Side-chain replacements in a minibinder against FliD

The target was the flagellar hook-associated protein FliD from Gammaproteobacteria.

Target sequence: MDDSAAYGDYYQWGRAKDGHQSSTSSGTQTPSSGIVSGNSEFIYGRGDWTTADSSGALRIAAWADGGKNDICPAGFSVPTKVDLDAETSNITDLSSAASSFLRIPASGFRDNSSNSSRLLNQGDAALLWARNIVLGRSDYSHVLSIKPPRGFSGGAVIGEYQRTSGLNVRCIRDKI

Starting binder sequence: MLEYRGGEVNEERQTVRFQDEDGITQTYKVENLRILEETPERTVVEFTYRGRTYTVVFRYERRR

Folding the sequences together gives this model.
């Protein structure tokens, strides 16, 4: 499994590989009016990068294998949280993530706040998008968060994060 | 003592839910959850997670 394909890329949730995912893309605070943005800028300063599809249902479909925003090779998909839970059941920290079958690097994330060019926590966190919305919470989608333990917290936990955050994606082979 | 900004405690579901320092909201299913203190400024809870017992403070910012 080649994890380097997404290592330098930081995708906004449900968005196509349109150039924004480059760690050096320019930023804008102007949200897209659709789920296909038509530009290459990282859209920051809000919880969601588009004014369309507030539920996220269209982007779940768009990010599916063969969907209009699909960023994975044919036969692979952006995983659901169920897929990630199944594939990461033995991952407890950054070391076990990096040595796992998925080879999950501590990529960190790209900040969605007022300074959109910042990459944070590289080497200190692995954050991967899941192809899931958070029911009852617009602007959020599910993420696999892997961090060093801090008391009871940390480790590998499915969380919720704003859709404008730039996160890695780990494509997983489609099940038969 | 472990402290987190904000947080939701659900004794019925036995969960603690909080936003971490990076803005990621995480929910933990715990055991033996008890609220030890609950004020507008903070909630102090005790629970067991993965075989260890923790005392955790969730602090709240004034909203209005």
């Amino acid at each position: 499994m080649d994890d380097s394909a997404a290592y330098g890329d930081y995708y906004q949730w449900g968005r196509a590989k349109d150039g924004h995912q480059s760690s050096t893309s320019s930023g804008t605070q102007t949200p897209s009016s659709g789920i296909v943005s038509g530009n290459s800028e990282f859209i920051y300063g809000r919880g969601d990068w588009t004014t369309a599809d507030s539920s996220g249902a269209l982007r779940i479909a768009a990010w599916a294998d063969g969907g209009k925003n699909d960023i994975c090779p044919a036969g692979f998909s952006v995983p659901t949280k169920v897929d990630l839970d199944a594939e990461t059941s033995n991952i407890t920290d950054l070391s076990s993530a990096a040595s796992s079958f998925l080879r999950i690097p501590a990529s960190g994330f790209r900040d969605n706040s007022s300074n959109s060019s910042r990459l944070l926590n590289q080497g200190d966190a692995a954050l991967l998008w899941a192809r899931n919305i958070v029911l009852g919470r617009s602007d959020y989608s599910h993420v696999l968060s892997i961090k060093p333990p801090r008391g009871f917290s940390g480790g590998a936990v499915i969380g919720e994060y704003q859709r404008t955050s730039g996160l890695n994606v780990r494509c997983i082979r489609d099940k038969i | 003592m472990l402290e987190y900004r904000g947080g939701e405690v659900n004794e019925e579901r036995q969960t603690v839910r909080f936003q971490d320092e990076d803005g990621i909201t995480q929910t933990y299913k715990v055991e033996n959850l008890r609220i030890l203190e609950e004020t507008p400024e903070r909630t102090v809870v005790e629970f067991t997670y993965r075989g260890r017992t923790y005392t955790v403070v969730f602090r709240y910012e004034r909203r209005r």

All structures and changes in binding described here were predicted by computation, and none was checked by experiment.

The first variant put phenylalanine in place of the binder's Thr25 and tryptophan in place of Tyr54. Predicted affinity increased. Thr25 had hydrogen bonded to the target's Arg137, whereas the phenylalanine lay against target residues Arg137, Tyr140 and Glu160 and kept the backbone hydrogen bond to Glu160. Trp54, like the tyrosine, rested on the target's Gly151 and Phe152. Either larger side chain may have helped by burying more surface. This variant became the working design.

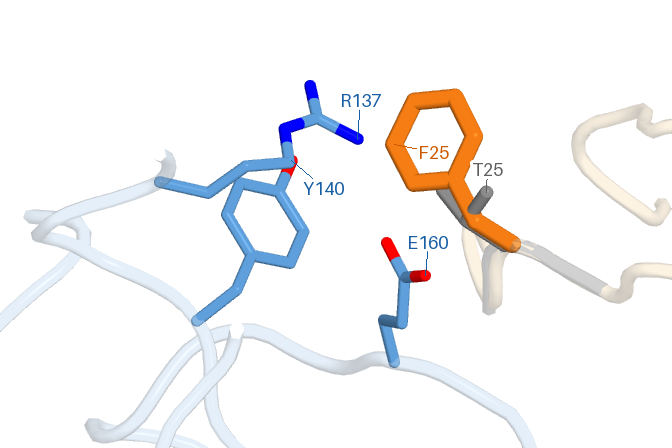
Phenylalanine (orange) in place of Thr25 (gray), with target residues Arg137, Tyr140 and Glu160 (blue). Dashes in these pictures mark polar contacts in a single prediction; only those that persist from model to model count as bonds in the text.

The second variant had lysine in place of Phe18, leucine in place of Phe47, arginine in place of Tyr49 and asparagine in place of Val57. It was predicted to bind far better. Lys18 and Leu47 still touched the target's Phe152, and position 57 remained outside the interface. Where Tyr49 had leaned on Phe152, arginine hydrogen bonded to the target backbone at Phe152 and Gly154. The binder's unchanged Arg50 also engaged this loop, contacting Pro149 and bonding to the backbone of Gly151 and Ser153. Arginine donates hydrogen bonds well to exposed carbonyl oxygens, which plausibly explained the gain, although no replacement was isolated. All four were carried forward.

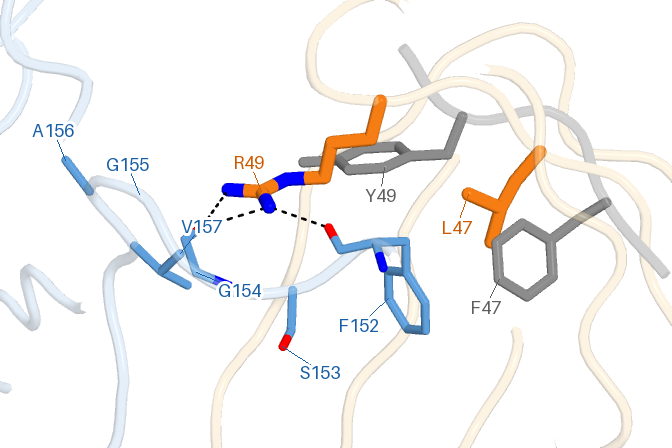
Arginine in place of Tyr49 and leucine in place of Phe47, with target residues Phe152 to Val157.

Arginine in place of Asp20, tryptophan in place of both Phe25 and Tyr28, and valine in place of Trp54 were together predicted to be very harmful. No reliable binding arrangement emerged, so only the old contacts offered clues. Asp20 had formed a salt bridge with the target's Lys147, which arginine would be expected to repel, and Tyr28 had fitted against the target's Phe152, Ser153 and Val157, where tryptophan might have been crowded.

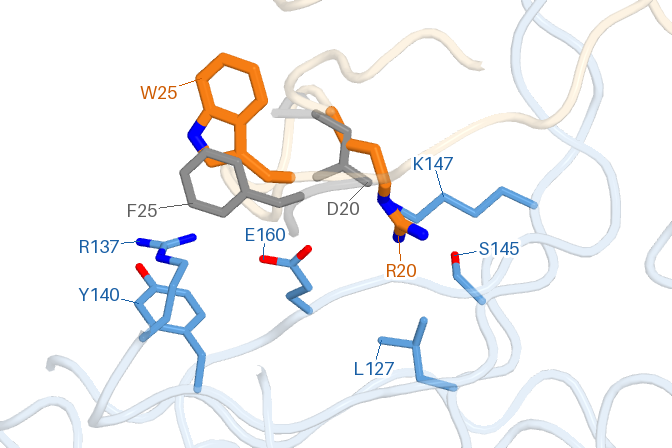
Tryptophan in place of Phe25 and arginine in place of Asp20, laid onto the working design's pose near target residues Arg137, Tyr140, Lys147 and Glu160.

With methionine in place of both Val16 and Arg49, predicted affinity fell sharply. Both methionines touched the target's Phe152, as Val16 had, but a methionine side chain could not donate the hydrogen bonds that Arg49 had made to the target backbone. That loss seemed the likelier cause, though position 16 may have contributed.

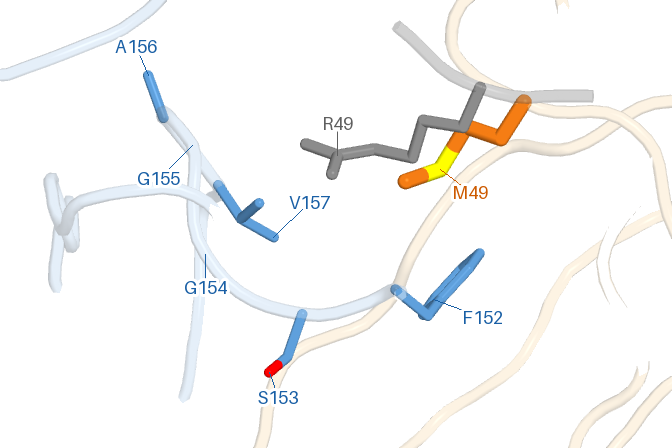
Methionine in place of Arg49, with target residues Phe152 to Val157.

Valine in place of Arg17, combined with arginine in place of Phe25, was predicted to be harmless, with no clear gain. Arg17 had paired with the target's Glu160 while lying close to the like-charged Arg137. Valine made no lasting contact, but Arg25 took over both the salt bridge and the unfavorable neighbor, so the charge had apparently just moved between strands. The working design was kept.

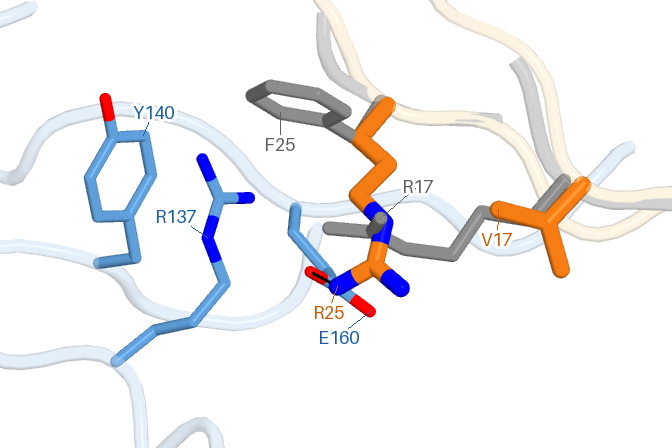
Arginine in place of Phe25 and valine in place of Arg17, with target residues Arg137, Tyr140 and Glu160.

Histidine in place of Leu2 and tryptophan in place of Tyr4 were jointly predicted to impair binding. His2 still met the target's Gly151, and Trp4 reached Ser153 as well as Phe152, while the binder's Lys18 lost touch with Phe152. These small shifts did not clearly account for the decline.

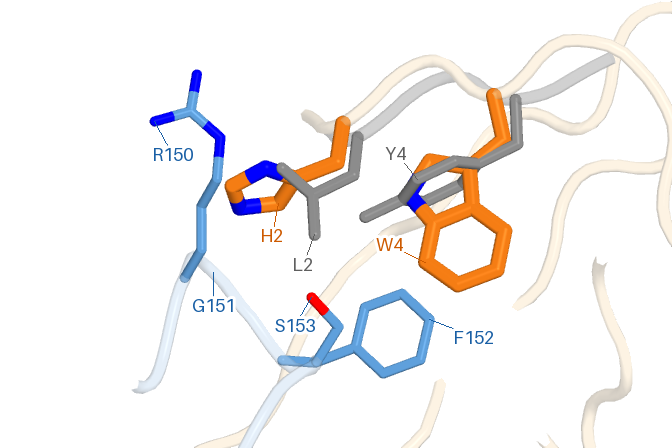
Tryptophan in place of Tyr4 and histidine in place of Leu2, with target residues Arg150 to Ser153.

Serine in place of Asp22, in a binder loop, was predicted to diminish binding. Serine preserved the contact with the target's Phe109, the hydrogen bond to Asn121 and the backbone bond to Tyr161. It could not preserve the salt bridge with the target's Lys147, which suggested that the negative charge itself mattered.

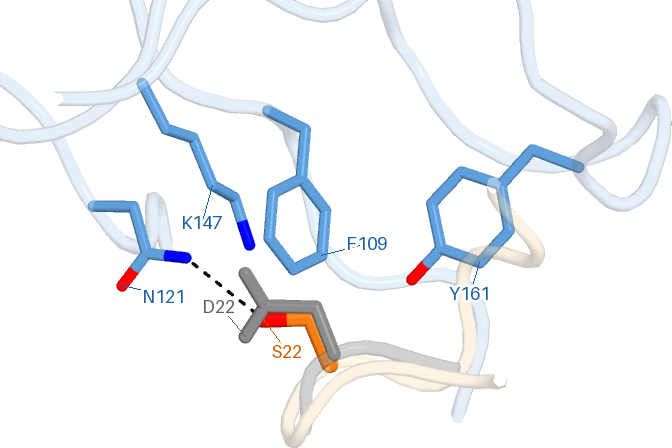
Serine in place of Asp22, with target residues Phe109, Asn121, Lys147 and Tyr161.

Isoleucine in place of Phe25 left predicted affinity about the same and was not adopted. It gave up the contact with the target's Arg137 but still lay against Tyr140 and Glu160, with the backbone hydrogen bond intact. An aromatic ring therefore seemed unnecessary here.

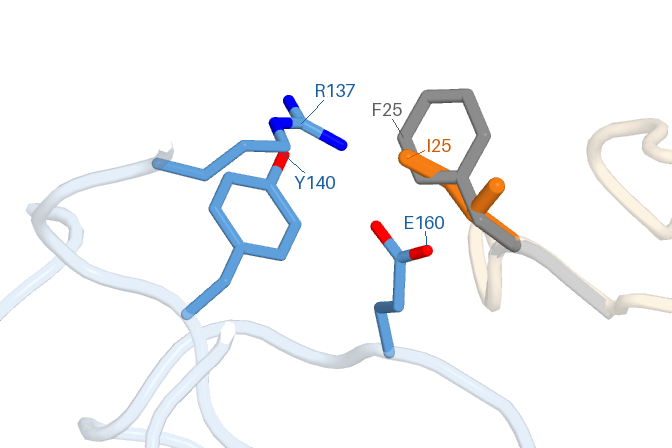
Isoleucine in place of Phe25, with target residues Arg137, Tyr140 and Glu160.

A variant with asparagine in place of Asp22 and isoleucine in place of Tyr28 was predicted to bind worse. Ile28 met the same target residues as the tyrosine, but the neutral Asn22 only grazed the target's Asn121 and Lys147. Nearby, the binder's Ile24 and Phe25 lost contact with the target's Leu127 and Tyr140, respectively. As with serine, the missing charge was a plausible cause, though Ile28 could not be excluded.

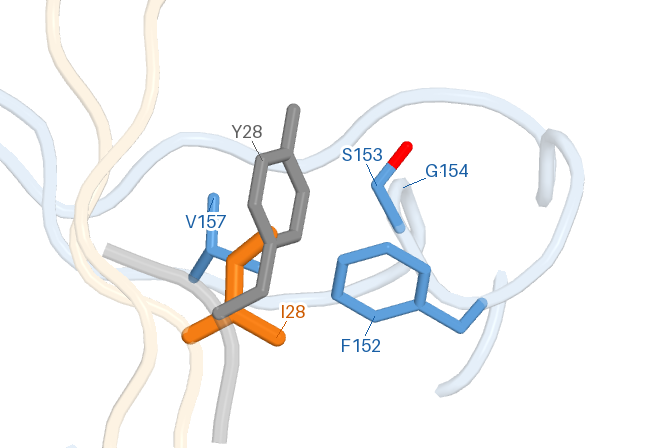
Isoleucine in place of Tyr28, with target residues Phe152, Ser153, Gly154 and Val157.

The next variant had threonine in place of Leu2, arginine in place of Lys18, glutamine in place of Tyr28 and glutamate in place of Arg50. Predicted affinity decreased greatly. Thr2 left the target's Gly151, Arg18 left Phe152, and Gln28 kept only Ser153 of the tyrosine's partners. Glu50 retained none of the arginine's contacts. The binder had loosened its hold all around this target loop, and no one replacement could be blamed.

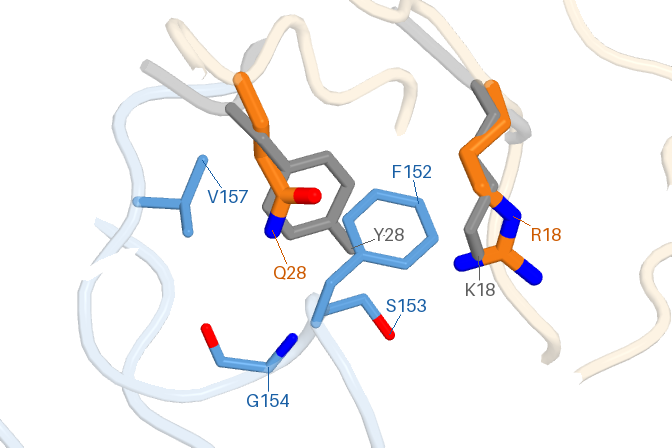
Glutamine in place of Tyr28 and arginine in place of Lys18, with target residues Phe152, Ser153, Gly154 and Val157.

Leucine in place of Trp54 was predicted to be harmful. It touched the same target residues, Gly151 and Phe152, but probably covered them less fully. Glycine leaves the backbone exposed, and a broad, flat ring can lie against such a surface more closely than a branched side chain.

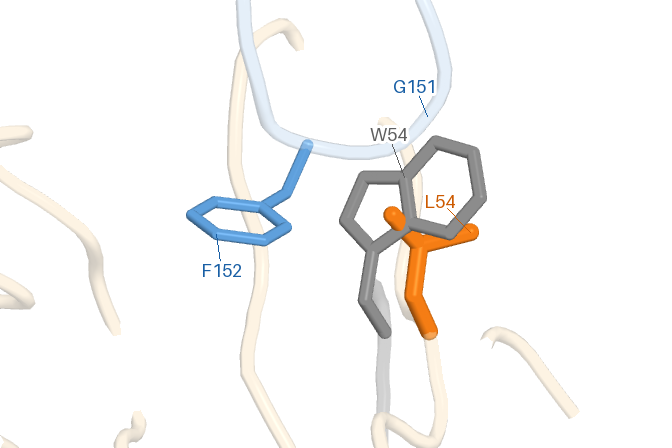
Leucine in place of Trp54, with target residues Gly151 and Phe152.

Isoleucine in place of Leu2, phenylalanine in place of both Lys18 and Trp54, and tyrosine in place of Arg49 were together predicted to diminish binding severely. All four touched the target's Gly151 or Phe152, and the binder's Glu3 and Tyr4 gained hydrogen bonds to the same loop. However, the backbone bonds from position 49 vanished, as did Arg50's contacts with the target's Pro149, Gly151 and Ser153. With positions 18 and 49 back to their starting residues, aromatic contact apparently failed to make up for the arginines' grip.

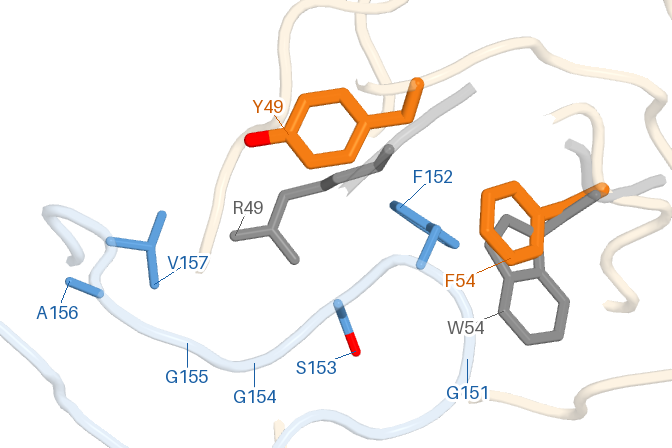
Tyrosine in place of Arg49 and phenylalanine in place of Trp54, with target residues Gly151 to Val157.

Another variant combined serine in place of Leu2, glutamate in place of Val16, leucine in place of Phe25 and methionine in place of Gln26. It was predicted to bind much worse and could not be placed on the target with confidence. Glutamate may have buried a charge where Val16 had met the target's Phe152, and methionine could not have reproduced Gln26's hydrogen bond to the target's Ser145, but these explanations remained conjecture.

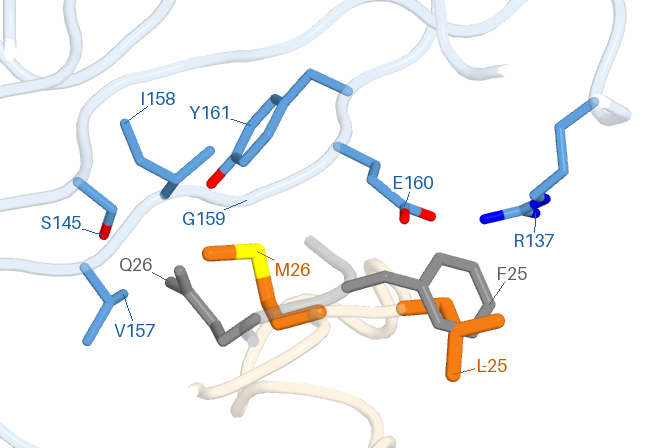
Methionine in place of Gln26 and leucine in place of Phe25, with target residues Arg137, Ser145 and Val157 to Tyr161.

Glutamate in place of Tyr4 was predicted to improve binding. Like tyrosine, it touched the target's Phe152. The binder's Arg50 added a bond to the backbone of Phe152 and Phe58 met that residue as Lys18 withdrew, but the same shifts had accompanied Ile25 without benefit. Attraction to the target's Arg150 was conceivable, yet no salt bridge appeared, so the contacts left the gain unexplained. This variant became the working design.

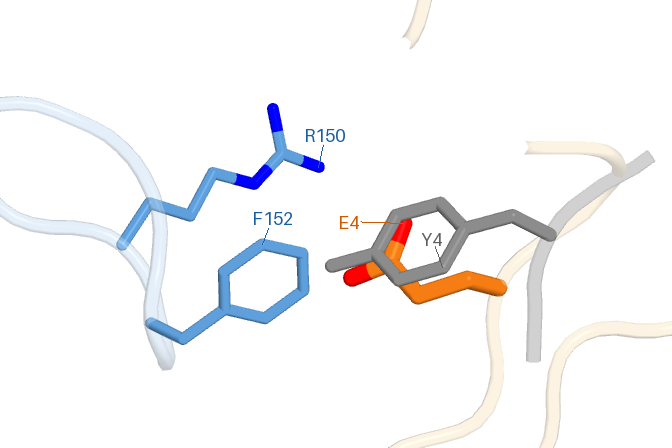
Glutamate in place of Tyr4, with target residues Arg150 and Phe152.

With glutamate in place of Asp20, predicted affinity decreased. The charge was unchanged, but the longer side chain only brushed the target's Lys147. The binder's Glu21 also lost its salt bridge to that lysine, and Asp22 its hydrogen bond to the target's Asn121. One extra methylene group seemed enough to disturb the whole acidic turn.

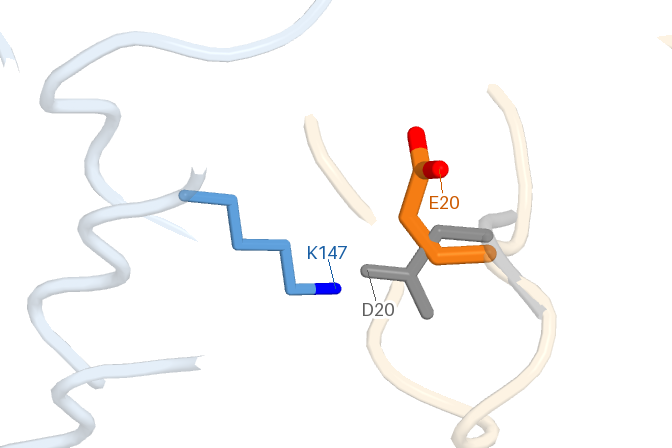
Glutamate in place of Asp20, with the target's Lys147.

Aspartate in place of Gly23 made little difference to predicted binding and was not retained. Glycine had lain at the fringe of the target's Glu160 and Tyr161, and aspartate merely skimmed Tyr161, finding no partner for its charge.

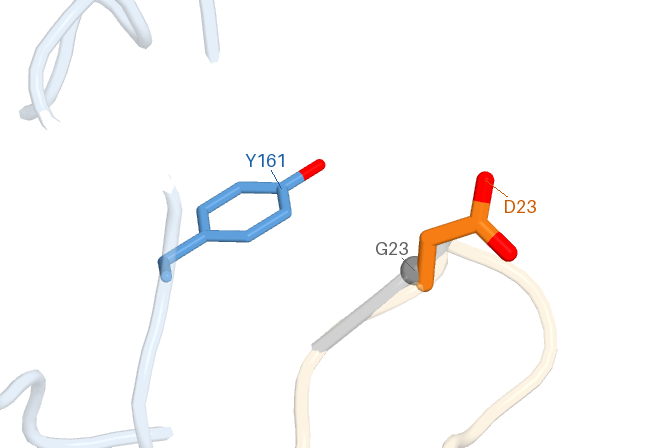
Aspartate in place of Gly23, with the target's Tyr161.

Aspartate in place of Arg50 was predicted to impair binding. The contact with the target's Pro149 and the hydrogen bonds to the backbone of Gly151, Phe152 and Ser153 all disappeared, while the binder's Tyr28 gained a bond to the backbone of Gly154. Like glutamate earlier, aspartate could not donate hydrogen bonds to carbonyl oxygens, which probably explained the loss.

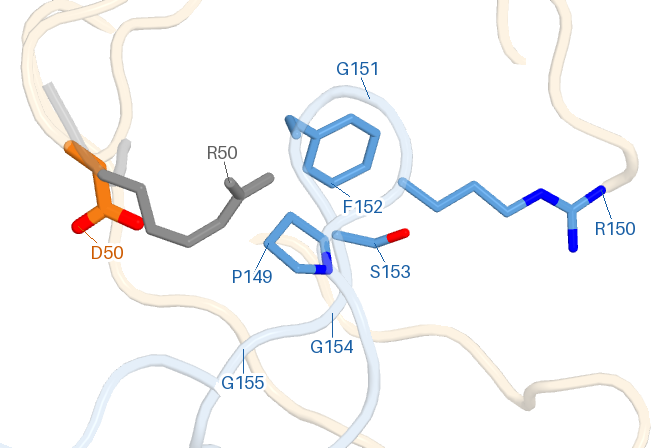
Aspartate in place of Arg50, with target residues Pro149 to Gly155.

The best design overall was the variant that introduced Glu4, which also carried Lys18, Phe25, Leu47, Arg49, Trp54 and Asn57. It was predicted to bind far better than the starting design, with a confidently modelled interface.

Final binder sequence: MLEERGGEVNEERQTVRKQDEDGIFQTYKVENLRILEETPERTVVELTRRGRTWTVNFRYERRR

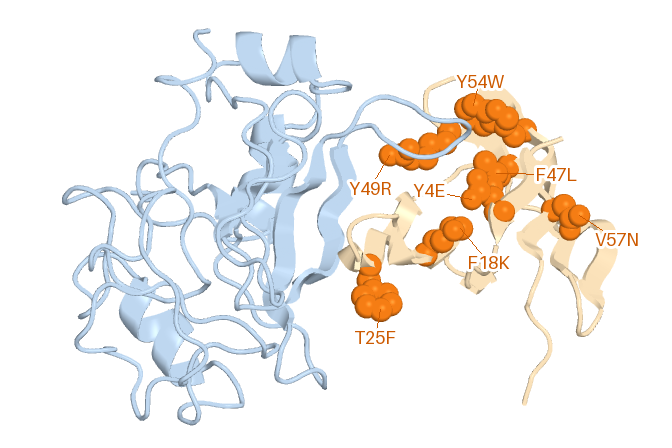
The final complex, with the target pale blue, the binder pale orange and the side chains that differ from the start as orange spheres.

The predictions favored a binder that held the target's Pro149 to Gly154 loop in two ways. Val16, Tyr28, Leu47, Trp54, Val56 and Phe58 surrounded the target's Phe152 with nonpolar surface, while Arg49 and Arg50 hydrogen bonded to the loop backbone. Tryptophan was preferred to leucine at position 54, and glutamate to tyrosine at position 4. Variants with an acid at position 50, or with methionine or tyrosine at position 49, all fared worse.

At the target's Lys147, the predictions favored aspartate at binder positions 20 and 22, and argued against lengthening the first or neutralizing the second. Between the two sites, Ile24, Phe25 and Gln26 lay along the target's sheet, with position 25 keeping a backbone bond to Glu160 and accepting isoleucine as readily as phenylalanine. Overall, the predictions favored preserving the loop hydrogen bonds and the geometry of the salt bridges over simply adding hydrophobic bulk.